Shaping a minibinder against a bacterial cation-binding protein

The surface this binder covers on its target, a bacterial cation-binding protein, is built mostly from helices. Segments from both ends of the target sequence come together here, mixing hydrophobic and aromatic side chains with acidic and basic ones. The binder is a 71-residue miniprotein that meets them with two helices.

Target sequence: MCLKPRGCLMIEHRLIERAIEILAVERDRLKAGGTLDPVFIDKMVDFIRTYADRTHHGKEEDILFESLESKDLSQEEKDLMRELIDEHKYGRKLTEQLVRSKEAVLEGDKAQLESLLDAVNKLVEFYPEHIRKEDERFFPDTERHYDKEELDAMLREFYDFDMQMIHEKYRKTVESIEEEKESV

Starting binder: SPTESQRLFARLMLQALRLRIAYLEDIEASFGGELSPEQRAEIEAHKAEARENIRRLLKTFKFTPEELAAQ

Predicted structure:
């Protein structure tokens, strides 16, 4: 039950951490000579881009970080916020490398498996430390800028955001199905 | 047959779907009086979709009791 914005974000972190552990299992399978599973990669990429990035990082940047711009943050808090935003961009870059490398391998450029594994390894190393900085430093430190009424209002903004994102996902899924039907 | 990674991903999705239902129920409990009929219908549709996807995962994958309890 998420009673505060921090609690809601940390619940999502537990699921993202689990996804990264699963990605590490797939990395190890591939390093041991397993055949590339493009369906698994596509599903993991969809999870990262939708759940971890558009929804979770969206609430962080568009609601929490934006709200913090009006608060009297310490220099350390400002620096960490910038670092976290840069890390979100880094994660997107790694995910794009993963997609491009997977597609290249499927098209016959088997040397691109190294680039795929490089992206996976960096995601597996990067996400846990990123999450730890948010859980153990940024969220507790910055929550002190808010009273209960402000936290309750932010929780409602999270709800509105999550409902909007759910609508967008349905719309995109239907559009994808319609596009596939037209191309047949 | 599914790989270990595919099986683990299905468990991840099961957990995500259960958390989604719990989250939607928390919203109803916290803000129910402020939800429009349209918003209530959207929440019910999302819960129904999540339940159907859970049913499909459970039908497709034979999870151990330990795996299900860890969710």
């Amino acid at each position: 039950m998420c009673l505060k914005p921090r609690g809601c974000l940390m619940i999502e972190h537990r699921l993202i951490e689990r996804a990264i552990e699963i990605l590490a299992v797939e990395r190890d399978r591939l390093k041991a000579g397993g055949t590339l599973d493009p369906v698994f990669i596509d599903k993991m990429v969809d999870f990262i881009r939708t759940y971890a990035d558009r929804t979770h990082h969206g609430k962080e940047e568009d609601i929490l970080f934006e709200s913090l711009e009006s608060k009297d943050l310490s220099q350390e808090e400002k620096d960490l916020m910038r670092e976290l935003i840069d890390e979100h961009k880094y994660g997107r870059k790694l995910t794009e490398q993963l997609v491009r490398s997977k597609e290249a391998v499927l098209e016959g450029d088997k040397a691109q498996l190294e680039s795929l594994l490089d992206a996976v390894n960096k995601l597996v190393e990067f996400y846990p430390e990123h999450i730890r900085k948010e859980d153990e430093r940024f969220f507790p430190d910055t929550e002190r800028h808010y009273d209960k009424e402000e936290l309750d209002a932010m929780l409602r903004e999270f709800y509105d955001f999550d409902m909007q994102m759910i609508h967008e996902k349905y719309r995109k899924t239907v559009e994808s199905i319609e596009e596939e039907k037209e191309s047949v | 047959s599914p790989t270990e990674s595919q099986r683990l991903f299905a468990r991840l999705m099961l957990q995500a779907l259960r958390l989604r239902i719990a989250y939607l129920e928390d919203i109803e409990a916290s803000f129910g009086g402020e939800l429009s009929p349209e918003q209530r219908a959207e929440i019910e549709a999302h819960k129904a979709e999540a339940r159907e996807n859970i049913r499909r995962l459970l039908k497709t994958f034979k999870f151990t009791p330990e795996e299900l309890a860890a969710q």

All structures and binding outcomes here are computed predictions, judged by a model's score for the interface, and none is measured. Each trial modifies the current lead, the best design so far. Substituted positions always belong to the binder, and the residues they touch belong to the target.

Trial 1 makes S5F+Q6Y near the start of the first helix, where S5 hydrogen-bonds to target E26 and rests on F40, and Q6 hydrogen-bonds to D37. Predicted affinity is far lower, and the variant cannot be placed reliably on the target. Two bulky rings may fit poorly where smaller polar groups were meeting acids.

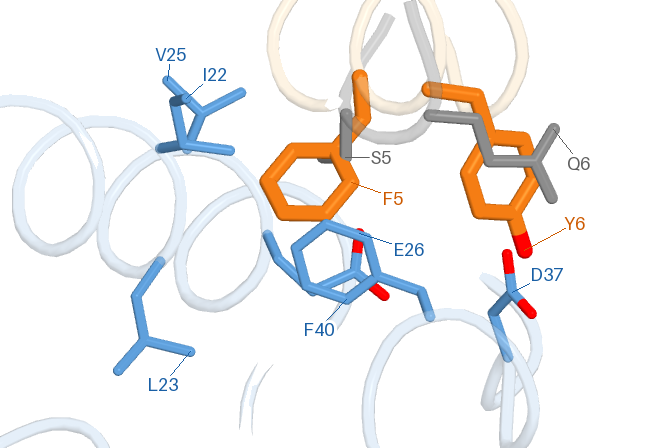
S5F+Q6Y laid onto the earlier pose near target E26, D37 and F40, with old side chains gray, new ones orange and target residues blue. In every panel, a dashed line is a polar contact in that particular model; the text counts only contacts that most of the models share.

Trial 2 tries L12Q+A16I+E49Y. Binder L12 sits among target L15, R18, A19, I22 and F47, while A16 grazes L15 and E49 grazes Y170. By the score this variant is far inferior, with no dependable bound structure. Lost packing or added bulk could be responsible, but there are no new contacts to tell us which.

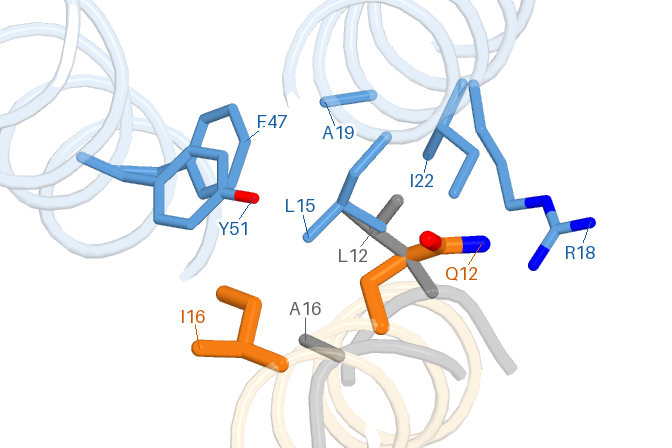
L12Q+A16I beside target L15, R18, I22, F47 and Y51.

Trial 3 brings R20W+H46N+N53D. Neither R20 nor N53 has a consistent partner, while H46 lies against target I166 and hydrogen-bonds to Y170. Predicted affinity is higher, and this becomes the current lead. The binder shifts, with W20 lying across target D162, M163, I166 and Y170, N46 meeting M163, and D53 reaching V174. Binder F9 also trades F40 for F47, T173 and I177. A broad indole covering nonpolar surface is an appealing explanation, though its effect is not isolated.

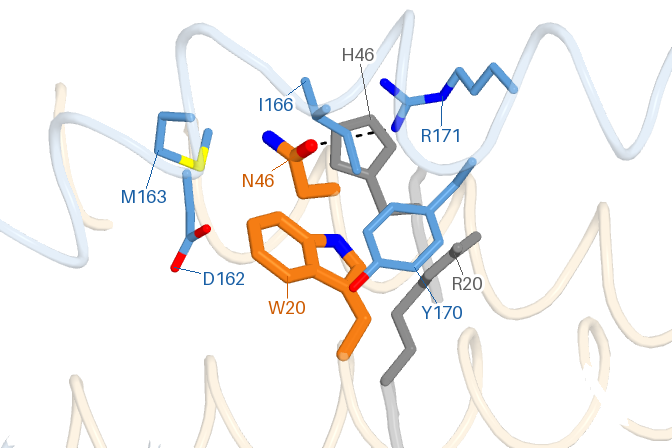
R20W+H46N with target D162, M163, I166 and Y170.

Trial 4 pairs S5D+F31I. Binder S5 still bonds to target E26, and at the other end of the helix F31 covers D152, L155 and R156. The pair is much inferior by the score. D5 puts a negative charge near the acidic E26 and D37, and I31 keeps only R156, so repulsion and reduced coverage may both contribute.

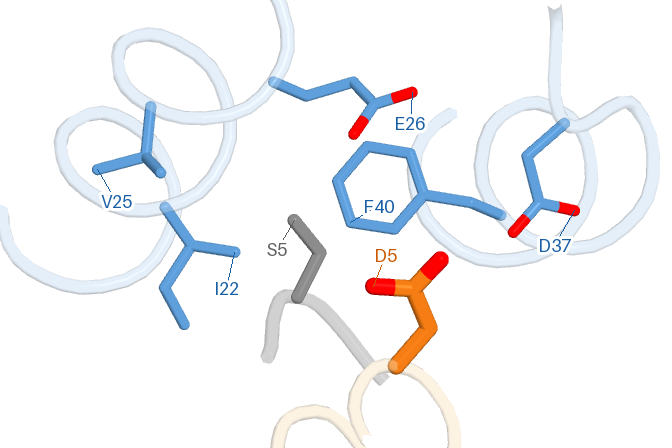
S5D near target E26, D37 and F40.

In trial 5, L19D+S30Q replaces a leucine resting on target I11 and L15 and a serine that only brushes L3 and L155. The result is superior by the score, and both substitutions carry forward. D19 retains I11, while Q30 lies against L3 and hydrogen-bonds to its backbone and to D152. Glutamine's extra length plausibly lets it bridge partners that serine cannot reach.

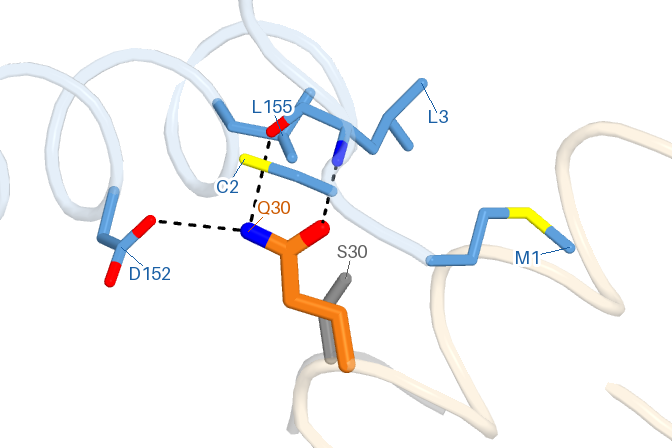
S30Q among target L3, D152 and L155.

Trial 6, D19L+Q30S+D53N, reverses those two substitutions and changes D53, which now forms a salt bridge with target R171. Predicted affinity comes out lower. L19 regains target L15, but S30 lacks the hydrogen bonds to L3 and D152, and N53 lacks the salt bridge. These polar links appear to be worth more than the recovered packing.

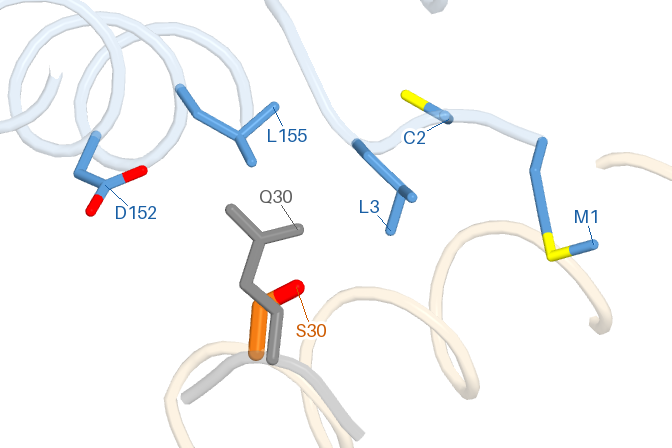
Q30S beside target L3, D152 and L155.

Trial 7 combines F9D+E34L+L57M. Binder F9 nestles among target K43, M44, F47, T173 and I177, E34 pairs with R156, and L57 touches V174. Predicted affinity is much lower, and no trustworthy pose emerges. Putting a carboxylate into a largely hydrophobic site is a likely cost, as is removing the partner of target R156.

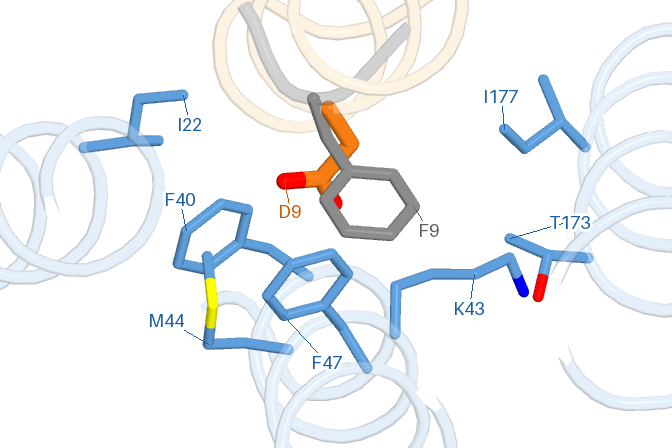
F9D laid onto the earlier pose among target K43, M44, F47, T173 and I177.

Trial 8 introduces L24S+Q39K+A50S+F61M. Binder L24 leans on target Y159, Q39 skims that same residue, A50 has no regular partner, and F61 touches I177. Superior by the score, this set becomes the current lead. S24 stays against Y159 and adds a hydrogen bond, and K39 forms a salt bridge with D160. S50 remains free and M61 hardly reaches I177. Farther off, binder Q6 engages target D37, V39 and F40. The new polar pairings probably help, although credit cannot be divided.

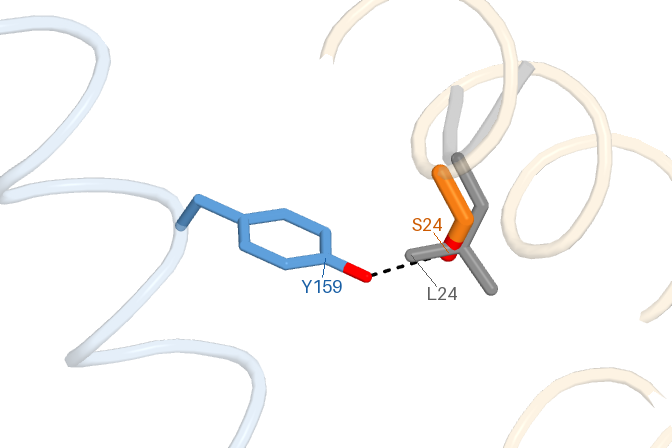
L24S next to target Y159.

Trial 9 is F31V+E49S+L57Y+M61Q. Binder F31 covers target D152, L155 and R156, E49 has a backbone hydrogen bond with R171, and L57 and, faintly, M61 touch I177. The variant has lower predicted affinity. V31 loses L155 and the other new residues find no lasting partner, which suggests a general thinning of the interface.

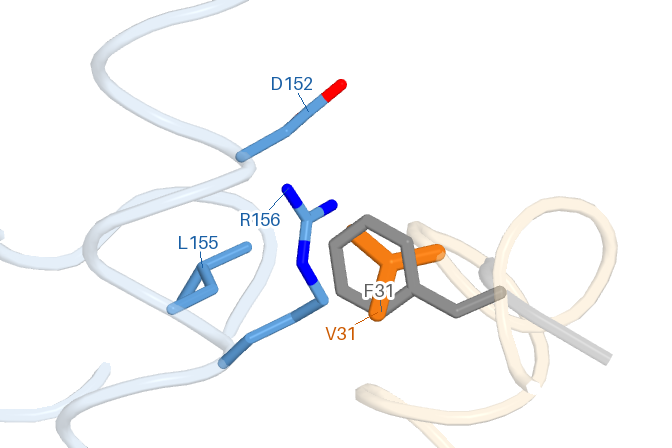
F31V against target D152, L155 and R156.

Trial 10 makes D19I+A22H+F31I+R56H. Binder D19 now just skims target I11 and L15, A22 is unengaged, F31 holds its patch around L155, and R56 pairs with E178 while sitting near the like-charged R171. This design is far inferior by the score. I19 settles against I11 and L15, H22 stays free, I31 misses L155, and H56 keeps E178 through a hydrogen bond instead of a salt bridge. Hydrogen bonds to target E26 and D37 also vanish, so the cost may be spread widely.

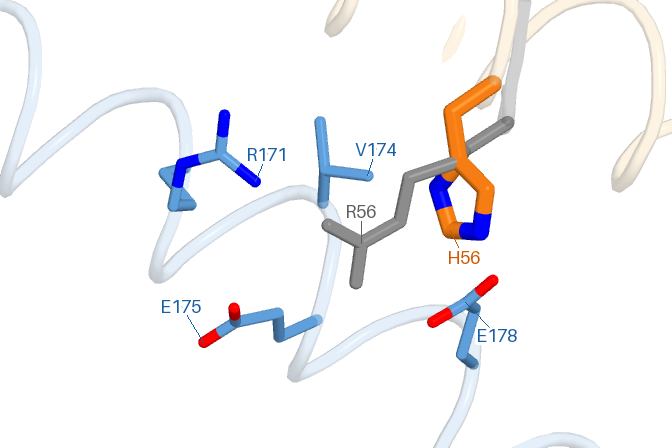
R56H near target R171, V174 and E178.

Trial 11 tests L12E+E42Q. Binder L12 occupies the patch formed by target L15, R18, A19, I22 and F47, and E42 touches M163. Predicted affinity is essentially unchanged, and the current lead stays. E12 contacts only L15 and R18 but forms a salt bridge with the arginine, while Q42 keeps M163. The charge pair may offset the lost packing.

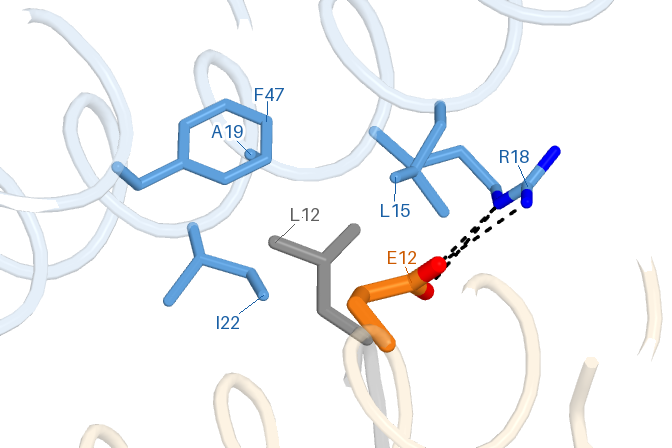
L12E with target L15, R18, A19, I22 and F47.

Trial 12 applies F9M+W20R+Q30S+D53R. Binder F9 contacts target F40, K43, M44, F47 and T173, W20 spans the surface from Y159 to Y170, Q30 bridges L3 and D152, and D53 pairs with R171. Predicted affinity falls far lower. In a shifted pose, M9 loses F47 and T173, S30 loses the bridge, and both arginines lie near the positive K169. Repulsion probably compounds the loss of aromatic packing.

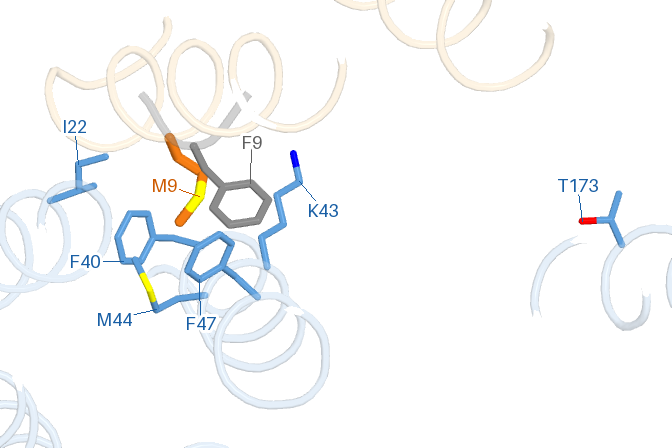
F9M among target F40, K43, M44, F47 and T173.

In trial 13, S24T+E49Q changes residues that hydrogen-bond with target Y159 and R171, respectively. The variant is about level by the score and is not carried forward. T24 preserves the bond to Y159, and Q49 rests on R171. Either small hydroxyl side chain seems to suit position 24.

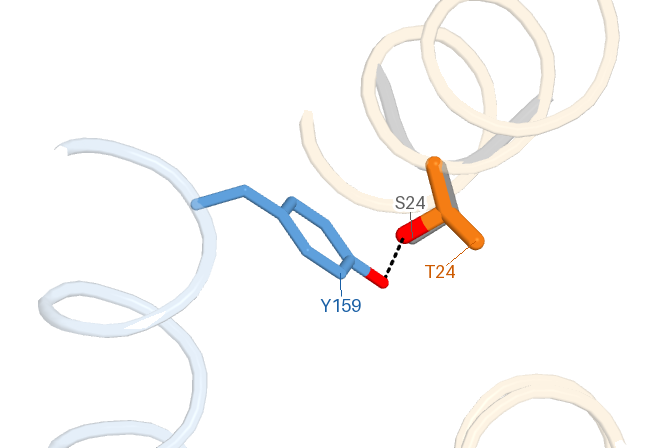
S24T beside target Y159.

Trial 14 tries F9K+F31K+E49Y, replacing the phenylalanines that lie against target F47 and L155, and the glutamate next to R171. By the score it is greatly inferior, and its placement on the target is uncertain. Flexible, charged lysines are presumably poor stand-ins for flat nonpolar rings, though Y49 may also contribute.

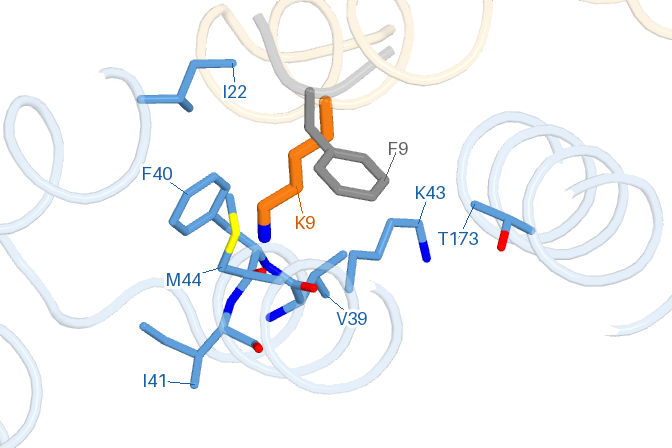
F9K laid onto the earlier pose near target F40, K43, M44 and T173.

Trial 15 combines L12V+Q15E+F31E+T60L. Binder L12 fills its patch beside target R18, Q15 touches L15, F31 covers D152, L155 and R156, and T60 meets E178 and K181. Much lower predicted affinity follows. E15 and E31 gain salt bridges to R18 and R156, and L60 adds I177. However, V12 loses A19 and I22, E31 gives up the ring's packing, and the backbone bond with K181 disappears. Here, new charge pairs apparently cannot repay what is removed.

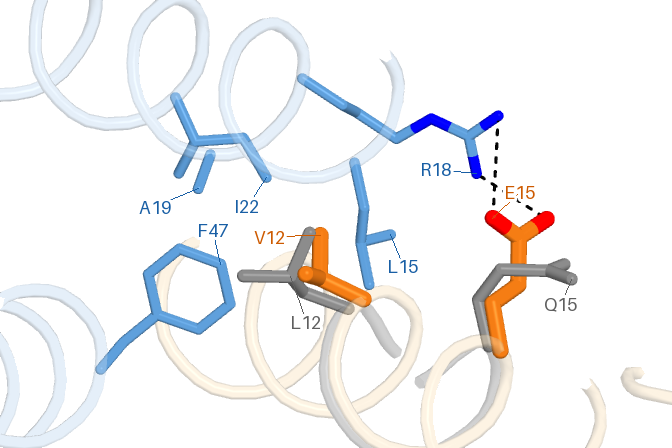
L12V+Q15E with target L15, R18, A19, I22 and F47.

Trial 16 makes Q6D+A16R+D53N. Binder Q6 bonds to target D37 and touches V39 and F40, A16 lies against Y170, and D53 pairs with R171. The design is inferior by the score. D6 forms a salt bridge with K43, R16 reaches L15 and Y51, and N53 merely brushes Y170. Losing the links to target E26, D37 and R171 probably outweighs these additions.

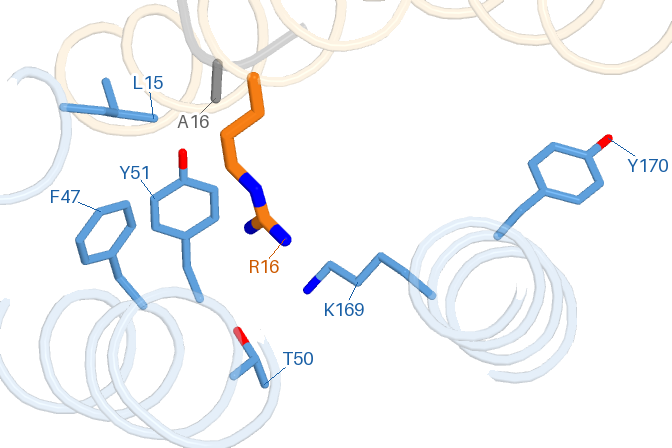
A16R near target L15, Y51 and Y170.

Trial 17 introduces S5F+L8K+I27V+N46E. Binder S5 bonds to target E26, L8 touches I22, I27 contacts L155 and Y159, and N46 meets M163 and I166. Its predicted affinity is lower. F5 lies against I22, F40, K43 and M44, and E46 pairs with R171, but K8 hardly reaches I22 and V27 loses L155. Hydrogen bonds to E26 and D37 are again missing, which may explain why the added contacts fall short.

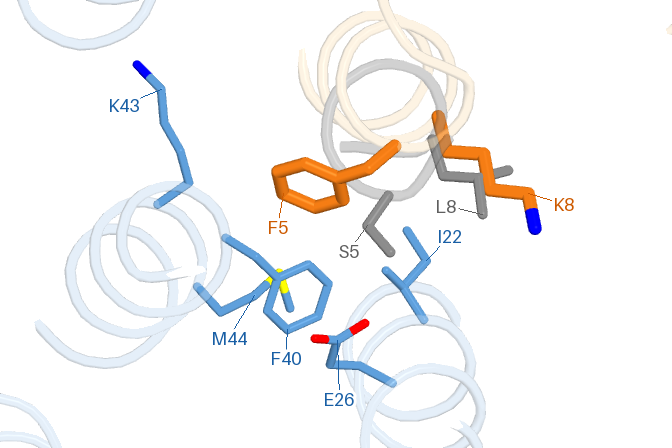
S5F+L8K among target I22, E26, F40, K43 and M44.

The best design overall comes from trial 8. It carries L19D+R20W+L24S+S30Q+Q39K+H46N+A50S+N53D+F61M, has a confidently modelled interface, and has far higher predicted affinity than the start.

Final binder: SPTESQRLFARLMLQALRDWIAYSEDIEAQFGGELSPEKRAEIEANKAESREDIRRLLKTMKFTPEELAAQ

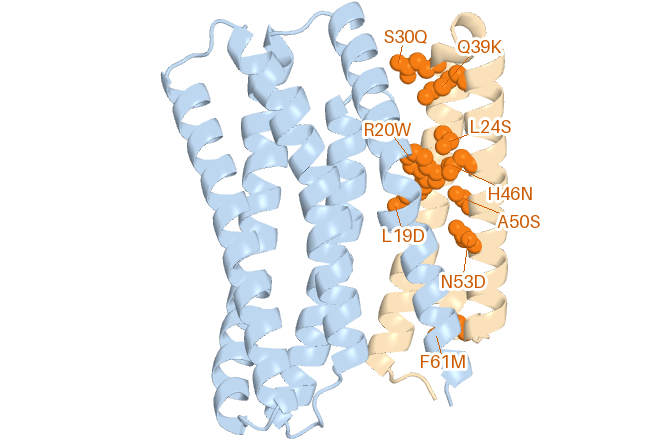
The final complex, with the target pale blue, the binder pale orange and side chains that differ from the start as orange spheres.

For this target, the predictions favor aromatic anchors along the binder's first helix: F9 against target F40, M44 and F47, W20 across M163, I166 and Y170, and F31 over L155 and R156. Every variant that replaces one of these fares worse, though always with other substitutions present. Position 12 is more flexible, accepting leucine for packing or a glutamate that pairs with target R18.

Around the anchors, the predictions favor well-matched polar residues. Binder S5 and Q6 serve target E26 and D37, serine or threonine at 24 serves Y159, and Q30 bridges L3 and D152. On the second helix, binder K39 and D53 complement target D160 and R171. The results argue against charge at position 9, smaller side chains at 31, an acid or a bulky ring at 5, and arginines at 20 and 53 together. A new salt bridge is not expected to help if it costs the aromatic packing or the hydrogen bonds already in place.